# Nanobody swaps against a Streptomyces termitum isomerase

Target, an isomerase from Streptomyces termitum (possibly a single domain): MPQIAVDHSAPLDRRGFALALHALLAEATGVPAAACTTRFRRVEEAFTGTGTAERAVAHVDIVLRYGRHDDAKRRISKAVLALLRGHLAPPGDARLSVEIRDFENSYVEG

Starting nanobody, numbered sequentially along the chain: DVQLQASGGGSVQAGGSLRLSCVASQNSSTIVMWGWYRQVPGSQRERVALIAGMTIFYAGSVEGRFTISRDNAKNSIYLQMNNLKPEDSAVYYCRAFYGRWYWGQGTQVTVSS

In silico complex, binder last:
């Protein structure tokens, strides 16, 4: 049930990252890795800073059921950020970010 | 495949210390998560400590007493266990993630009162 979206222009080992991410979330949240879904979306164009820098980007948006303190979510986000950096293929200078949000009460899956 | 060799178990009196070591068969810098689990007979294995990047997760029952560390030059992680209690007695397992999870063989820790 964790829903993950990855927006990136940085080259990324997608499968390797998704497997490691799902394993990490299972350890950190107790939700089975099999319940995680990660979608990858290619960023066609990104502008950062003053708009003159052409720096690759990758952003991971993770949505989980509510009930965790911000400190717990921050610790998980830091671990995910490290995984993301380790799965850049090739390694490089990219602007990376991770956020964890809670599902709204309207969330349903089929 | 990753092969993991754990060592450093033994018997100590309550209040004592032990240091567990786990060596990986491959360059440990490629291991993305690495840690220690323990099992008491009749129970499920529980996470004791796990390194994921620069973030460390500890079980609440060991926080402040146990310290996990990683030395990539030696392809090793360690678990420094201080102020040991009888309830820390268990088989301790090293576990690493590289594409999938790998387990090492257990090392027995026995803490007597």
């Amino acid at each position: 049930m964790p829903q993950i979206a990855v927006d990136h222009s940085a080259p990324l080992d997608r499968r390797g990252f998704a497997l490691a991410l799902h394993a990490l979330l299972a350890e950190a949240t107790g939700v089975p890795a099999a319940a995680c879904t990660t979608r990858f979306r290619r960023v066609e164009e990104a502008f950062t800073g003053t708009g003159t820098a052409e720096r690759a980007v990758a952003h991971v948006d993770i949505v989980l059921r509510y009930g965790r303190h911000d400190d717990a979510k921050r610790r998980i986000s830091k671990a995910v950020l490290a995984l993301l950096r380790g799965h850049l293929a090739p390694p490089g200078d990219a602007r990376l970010s991770v956020e964890i949000r809670d599902f709204e009460n309207s969330y349903v899956e089929g | 495949d990753v092969q993991l060799q754990a060592s450093g178990g033994g018997s100590v009196q309550a209040g004592g210390s032990l240091r567990l070591s786990c060596v990986a068969s491959q360059n440990s810098s490629t291991i993305v998560m690495w840690g220690w689990y323990r099992q008491v007979p009749g129970s499920q294995r529980e996470r004791v400590a796990l390194i994921a990047g620069m973030t460390i997760f500890y079980a609440g029952s060991v926080e402040g007493r146990f310290t996990i560390s990683r030395d990539n030059a030696k392809n090793s992680i360690y678990l420094q266990m201080n102020n040991l209690k009888p309830e820390d007695s268990a088989v301790y397992y090293c576990r690493a993630f590289y594409g999938r999870w790998y387990w090492g063989q257990g090392t027995q820790v026995t803490v007597s009162s």

All structures and effects described here were predicted, and none rests on a binding measurement.

Step 1. Swapping the binder's valine 32 to leucine, in CDR1, was predicted to weaken binding greatly. Val32 had rested against target Leu83, and with leucine the model could not place the nanobody reliably. Both side chains are hydrophobic, so size or shape was probably the difficulty.

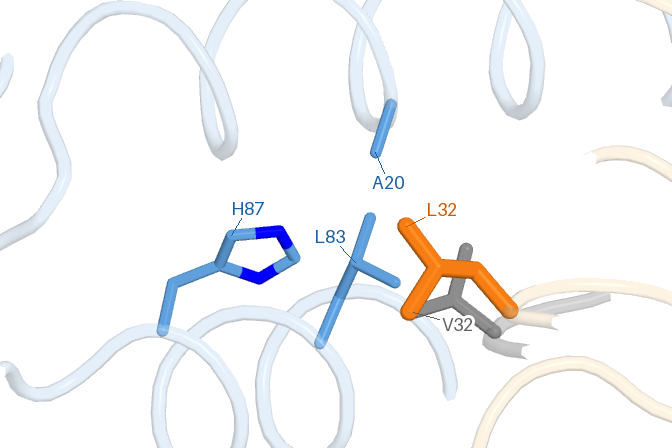
Valine 32 (gray) to leucine (orange), with target Ala20, Leu83 and His87 (blue). The close-ups each come from a single predicted structure, whose polar contacts are dashed; a bond that most other predictions lack is treated as absent in the text.

Step 2. Predicted affinity decreased with alanine 52 to proline in CDR2. Proline made fuller contact with target Leu24 and Ala79, which alanine had only grazed, and binder Val32 reached target His87. However, binder Leu50 lost target Glu27, suggesting that the rigid ring shifted the loop.

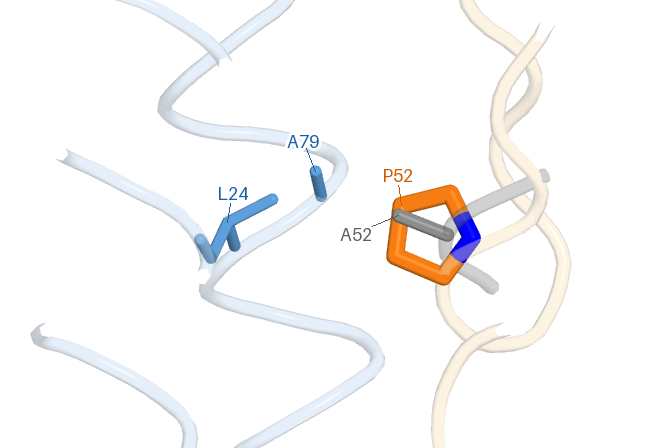
Alanine 52 to proline, beside target Leu24 and Ala79.

Step 3. Threonine 55 to tryptophan, in CDR2, made the nanobody less likely to bind, by the model. Threonine had lain against target Arg75 and Ala79, whereas tryptophan lay against Glu27 and Ala28. Contacts formed elsewhere, but binder Trp101 lost target Ala23. The indole may have been too bulky for threonine's place.

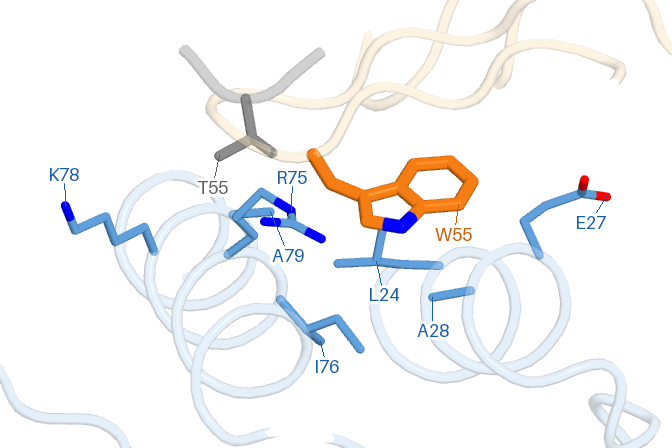
Threonine 55 to tryptophan, with target residues including Glu27, Ala28, Arg75 and Ala79.

Step 4. With tryptophan 101 to tyrosine in CDR3, predicted affinity decreased sharply. Tryptophan had covered target Ala23 and Glu27, and the variant had no dependable binding position. The smaller, more polar ring probably could not replace that broad surface.

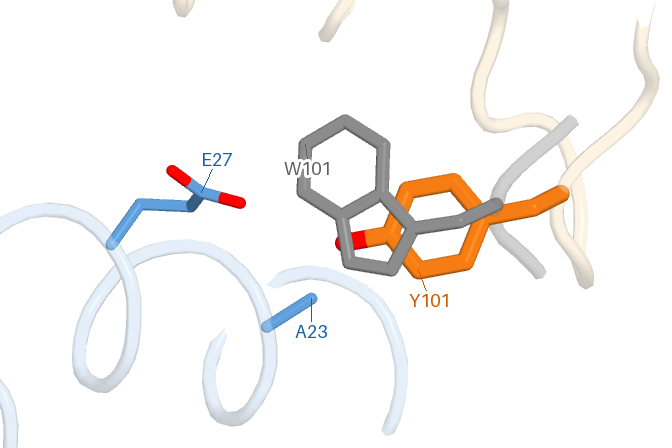
Tryptophan 101 to tyrosine, near target Ala23 and Glu27.

Step 5. Phenylalanine 97 to proline, in CDR3, was predicted to weaken binding severely. The phenyl ring had spanned target Leu19, Ala20 and Ala23, a nonpolar stretch of helix. Proline left the nanobody's placement uncertain, perhaps by removing that cover and constraining the backbone.

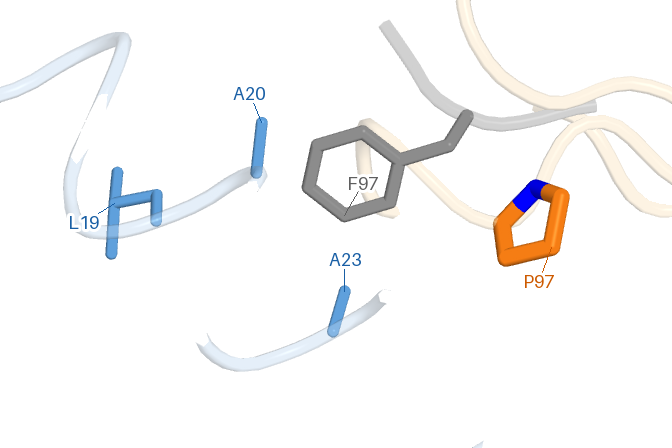
Phenylalanine 97 to proline, overlaid on the template's pose, with target Leu19, Ala20 and Ala23.

Step 6. Predicted affinity decreased on swapping phenylalanine 97 to histidine. Histidine kept target Ala20 but lost Leu19 and Ala23, while binder Met33 gained contact with target Ala20. A smaller, polar ring seemed less suited to this hydrophobic patch.

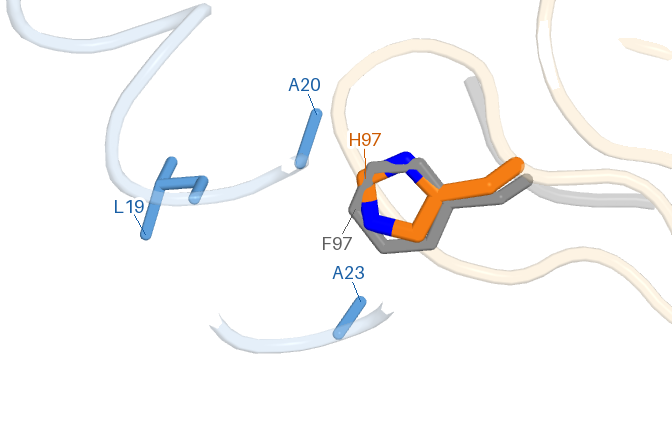
Phenylalanine 97 to histidine, beside target Leu19, Ala20 and Ala23.

Step 7. Isoleucine 56 to alanine, in CDR2, was predicted to strengthen binding. The hydrogen bond to target Arg75 came from the backbone and survived. Binder Val32, Ala52 and Phe57 gained contact with target Ala82, Ala79 and Arg75, respectively, so trimming the side chain may have let the loops settle closer. This variant replaced the starting design as the template, the basis for further swaps.

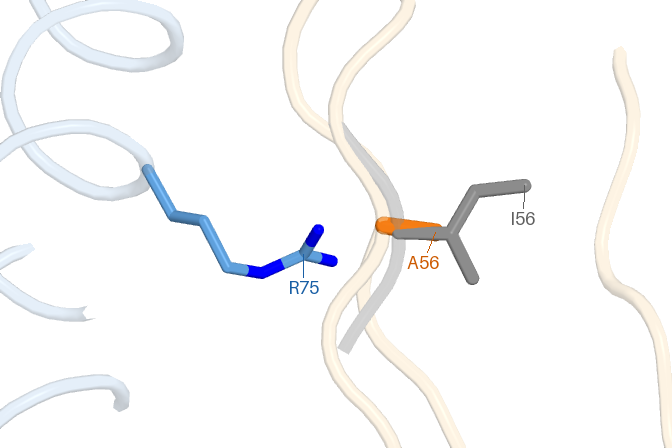
Isoleucine 56 to alanine, with target Arg75.

Step 8. Swapping phenylalanine 97 to valine left the design less likely to bind than the new template, by the model. Valine reached only target Ala20. Among gains and losses elsewhere, the binder's framework Tyr37 lost its hydrogen bond to target Glu27. Hydrophobicity without the ring's reach was apparently insufficient.

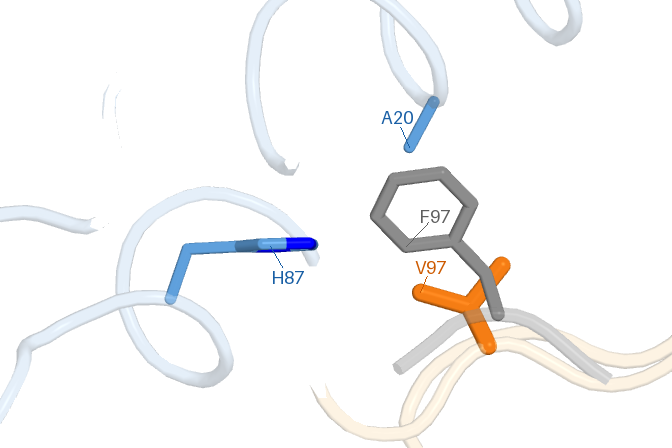
Phenylalanine 97 to valine, with the template overlaid on the new pose, near target Ala20 and His87.

Step 9. Methionine 33 to isoleucine in CDR1 and alanine 56 to proline in CDR2 together decreased predicted affinity greatly. Ile33 still touched target Ala23 and Leu24, and Pro56 kept the backbone bond to target Arg75. Yet binder Val32 and Ala52 lost their recently gained contacts with target Ala82 and Ala79. Either swap could have been responsible.

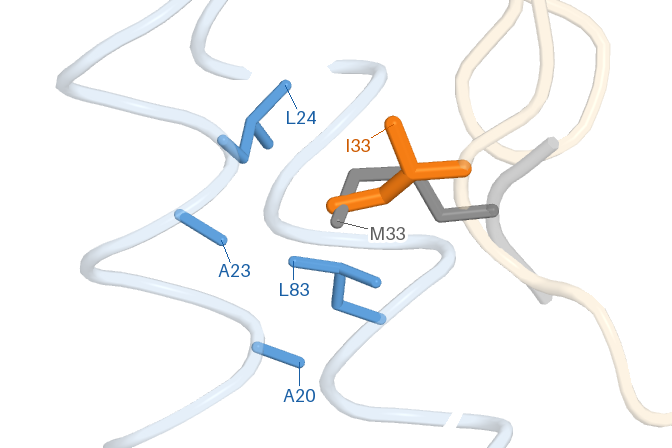
Methionine 33 to isoleucine, among target Ala20, Ala23, Leu24 and Leu83.

Step 10. Alanine 52 to threonine in CDR2, paired with arginine 95 to isoleucine in CDR3, made binding far less likely, by the model. Ala52 had touched target Ala79, and Arg95 had formed a salt bridge with target Glu27. No trustworthy complex emerged for the variant. Losing the charge pair was a plausible cause, but neither swap was tried alone.

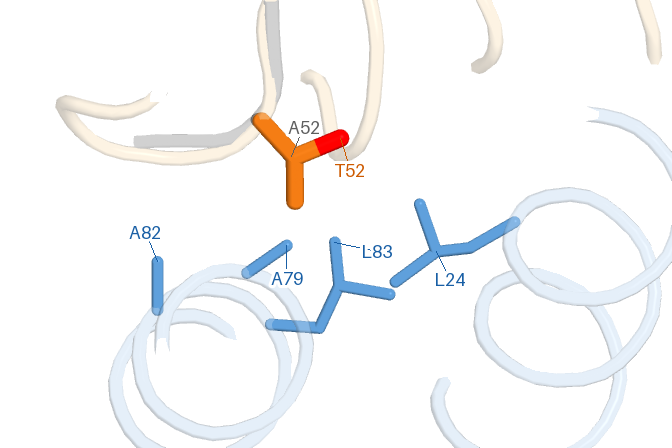
Alanine 52 to threonine, overlaid on the template's pose, with target Leu24, Ala79, Ala82 and Leu83.

Step 11. Combining leucine 50 to methionine in CDR2 with phenylalanine 97 to tyrosine was predicted to weaken binding greatly. Met50 kept leucine's contact with target Glu27, while Tyr97 retained target Ala20 but lost Leu19 and Ala23. The added hydroxyl may have suited the nonpolar patch poorly, though methionine could also have contributed.

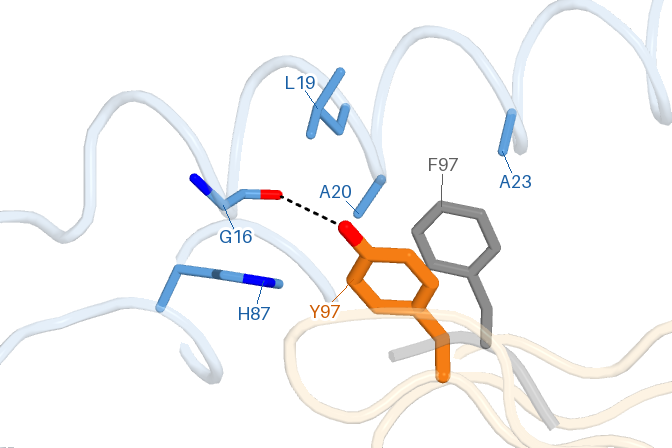
Phenylalanine 97 to tyrosine, with target residues including Leu19, Ala20 and Ala23.

Step 12. After swapping phenylalanine 57 to glycine in CDR2, predicted affinity decreased steeply. The ring had sat against target Ala28, Arg75, Ile76 and Ala79, and without it the model found no convincing arrangement. Glycine removed a large nonpolar surface and may also have loosened the backbone.

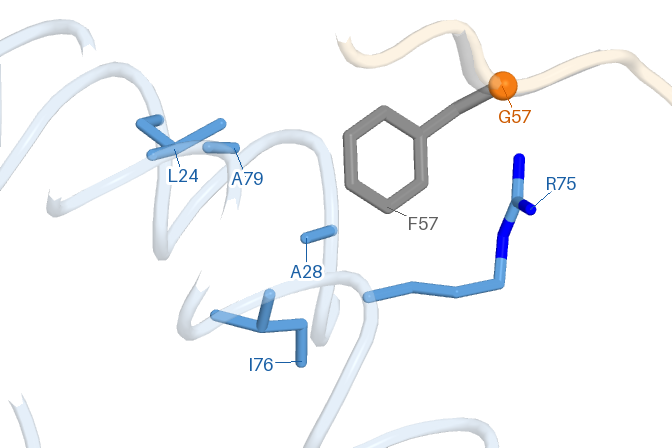
Phenylalanine 57 to glycine, overlaid on the template's pose, with target Leu24, Ala28, Arg75, Ile76 and Ala79.

Step 13. Alanine 52 to valine and threonine 55 to valine, both in CDR2, increased predicted affinity. Val52 kept target Ala79 and added Leu24 and Leu83. Val55 met target Lys78 and Ala79, where threonine had met Arg75 and Ala79. Compact nonpolar side chains probably filled this helical surface better, although their separate effects were unknown. Both entered the template.

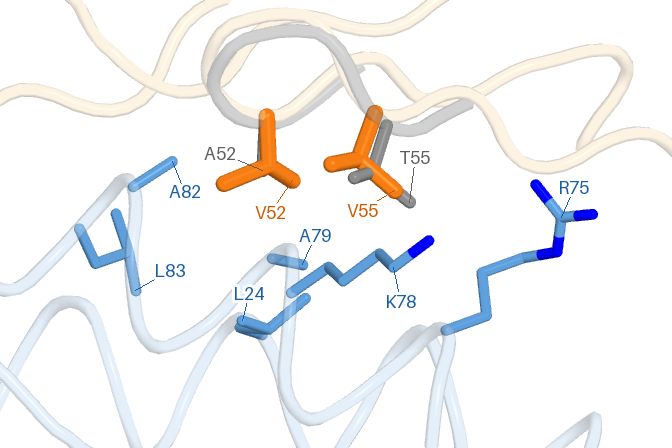
Alanine 52 to valine and threonine 55 to valine, with target residues including Leu24, Lys78, Ala79 and Leu83.

Step 14. Methionine 33 to serine, in CDR1, made the nanobody much less likely to bind, by the model. Methionine had stretched across target Ala20, Ala23 and Leu24, and the variant could not be positioned with confidence. Serine was probably too short and polar for that surface.

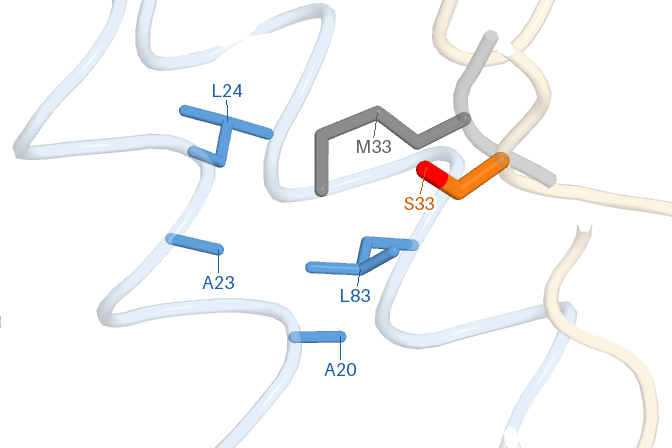
Methionine 33 to serine, among target Ala20, Ala23, Leu24 and Leu83.

Step 15. Tryptophan 34 to methionine, in CDR1, was predicted to strengthen binding. Neither residue touched the target consistently, so the contacts did not explain the gain. An indirect effect on neighbouring binder Val32 and Met33 was one possibility. Met34 joined the template.

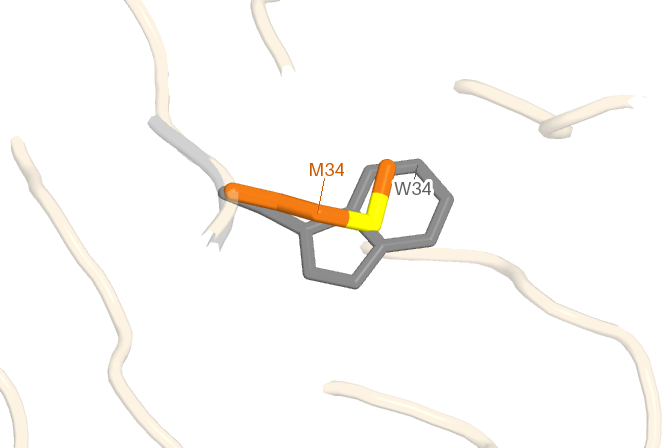
Tryptophan 34 to methionine, with no target residue near enough to show.

Step 16. Predicted affinity decreased greatly with phenylalanine 97 to asparagine. The small amide only brushed target Ala20. Binder Arg95 lost its salt bridge to target Glu27, and binder Trp101 lost contact with the same residue. Although some contacts formed elsewhere, these losses suggested that the phenyl ring had helped seat CDR3.

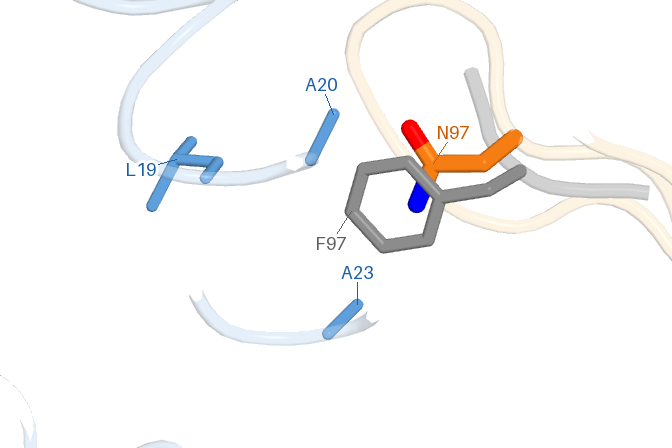
Phenylalanine 97 to asparagine, beside target Leu19, Ala20 and Ala23.

Step 17. Glycine 53 to tryptophan, in CDR2, was predicted to weaken binding. Tryptophan leaned on target Ala82, which glycine had scarcely reached, but binder Val32 lost that residue and binder Val52 lost target Leu24. The added bulk seemed to displace existing contacts.

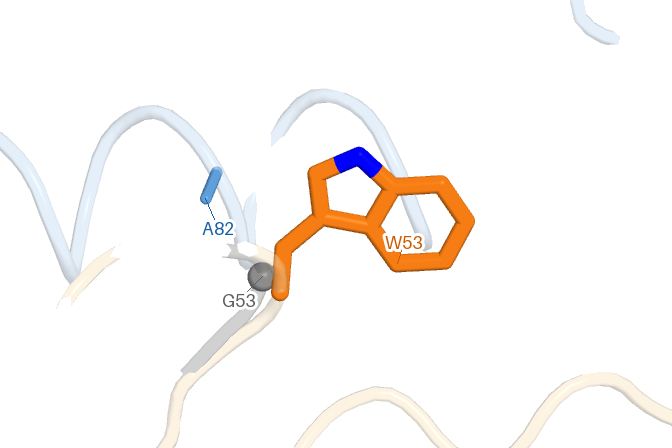
Glycine 53 to tryptophan, next to target Ala82.

The best design was the template from step 15, carrying tryptophan 34 to methionine, alanine 52 to valine, threonine 55 to valine and isoleucine 56 to alanine. Its interface was modelled with confidence, and it was predicted to be far more likely to bind than the starting nanobody.

Final sequence: DVQLQASGGGSVQAGGSLRLSCVASQNSSTIVMMGWYRQVPGSQRERVALIVGMVAFYAGSVEGRFTISRDNAKNSIYLQMNNLKPEDSAVYYCRAFYGRWYWGQGTQVTVSS

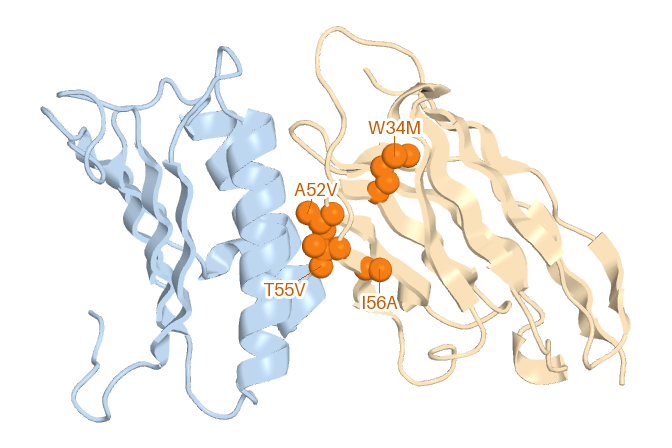
The final complex, with the target pale blue, the binder pale orange and the changed side chains as orange spheres.

Overall, the predictions favored close nonpolar cover of the target's helices. Binder position 97 did best as phenylalanine, across target Leu19, Ala20 and Ala23. Position 33 favored a long hydrophobic methionine over target Ala20, Ala23 and Leu24. Large aromatics suited binder positions 57 and 101, with phenylalanine against target Arg75, Ile76 and Ala79, and tryptophan against Ala23 and Glu27. Compact valines suited binder position 32 and, as a pair, 52 and 55.

The favored design also surrounded target Glu27 with polar partners: a hydrogen bond from binder Tyr37 and salt bridges from binder Arg47 and Arg95. Position 56 bonded to target Arg75 through its backbone, and alanine outperformed isoleucine there. Methionine was preferred to tryptophan at binder position 34, for reasons that remained unclear.

In the binder, the predictions disfavored extra bulk at 32, tryptophan at 53 or 55, proline at 52, and smaller side chains at 33, 57, 97 or 101.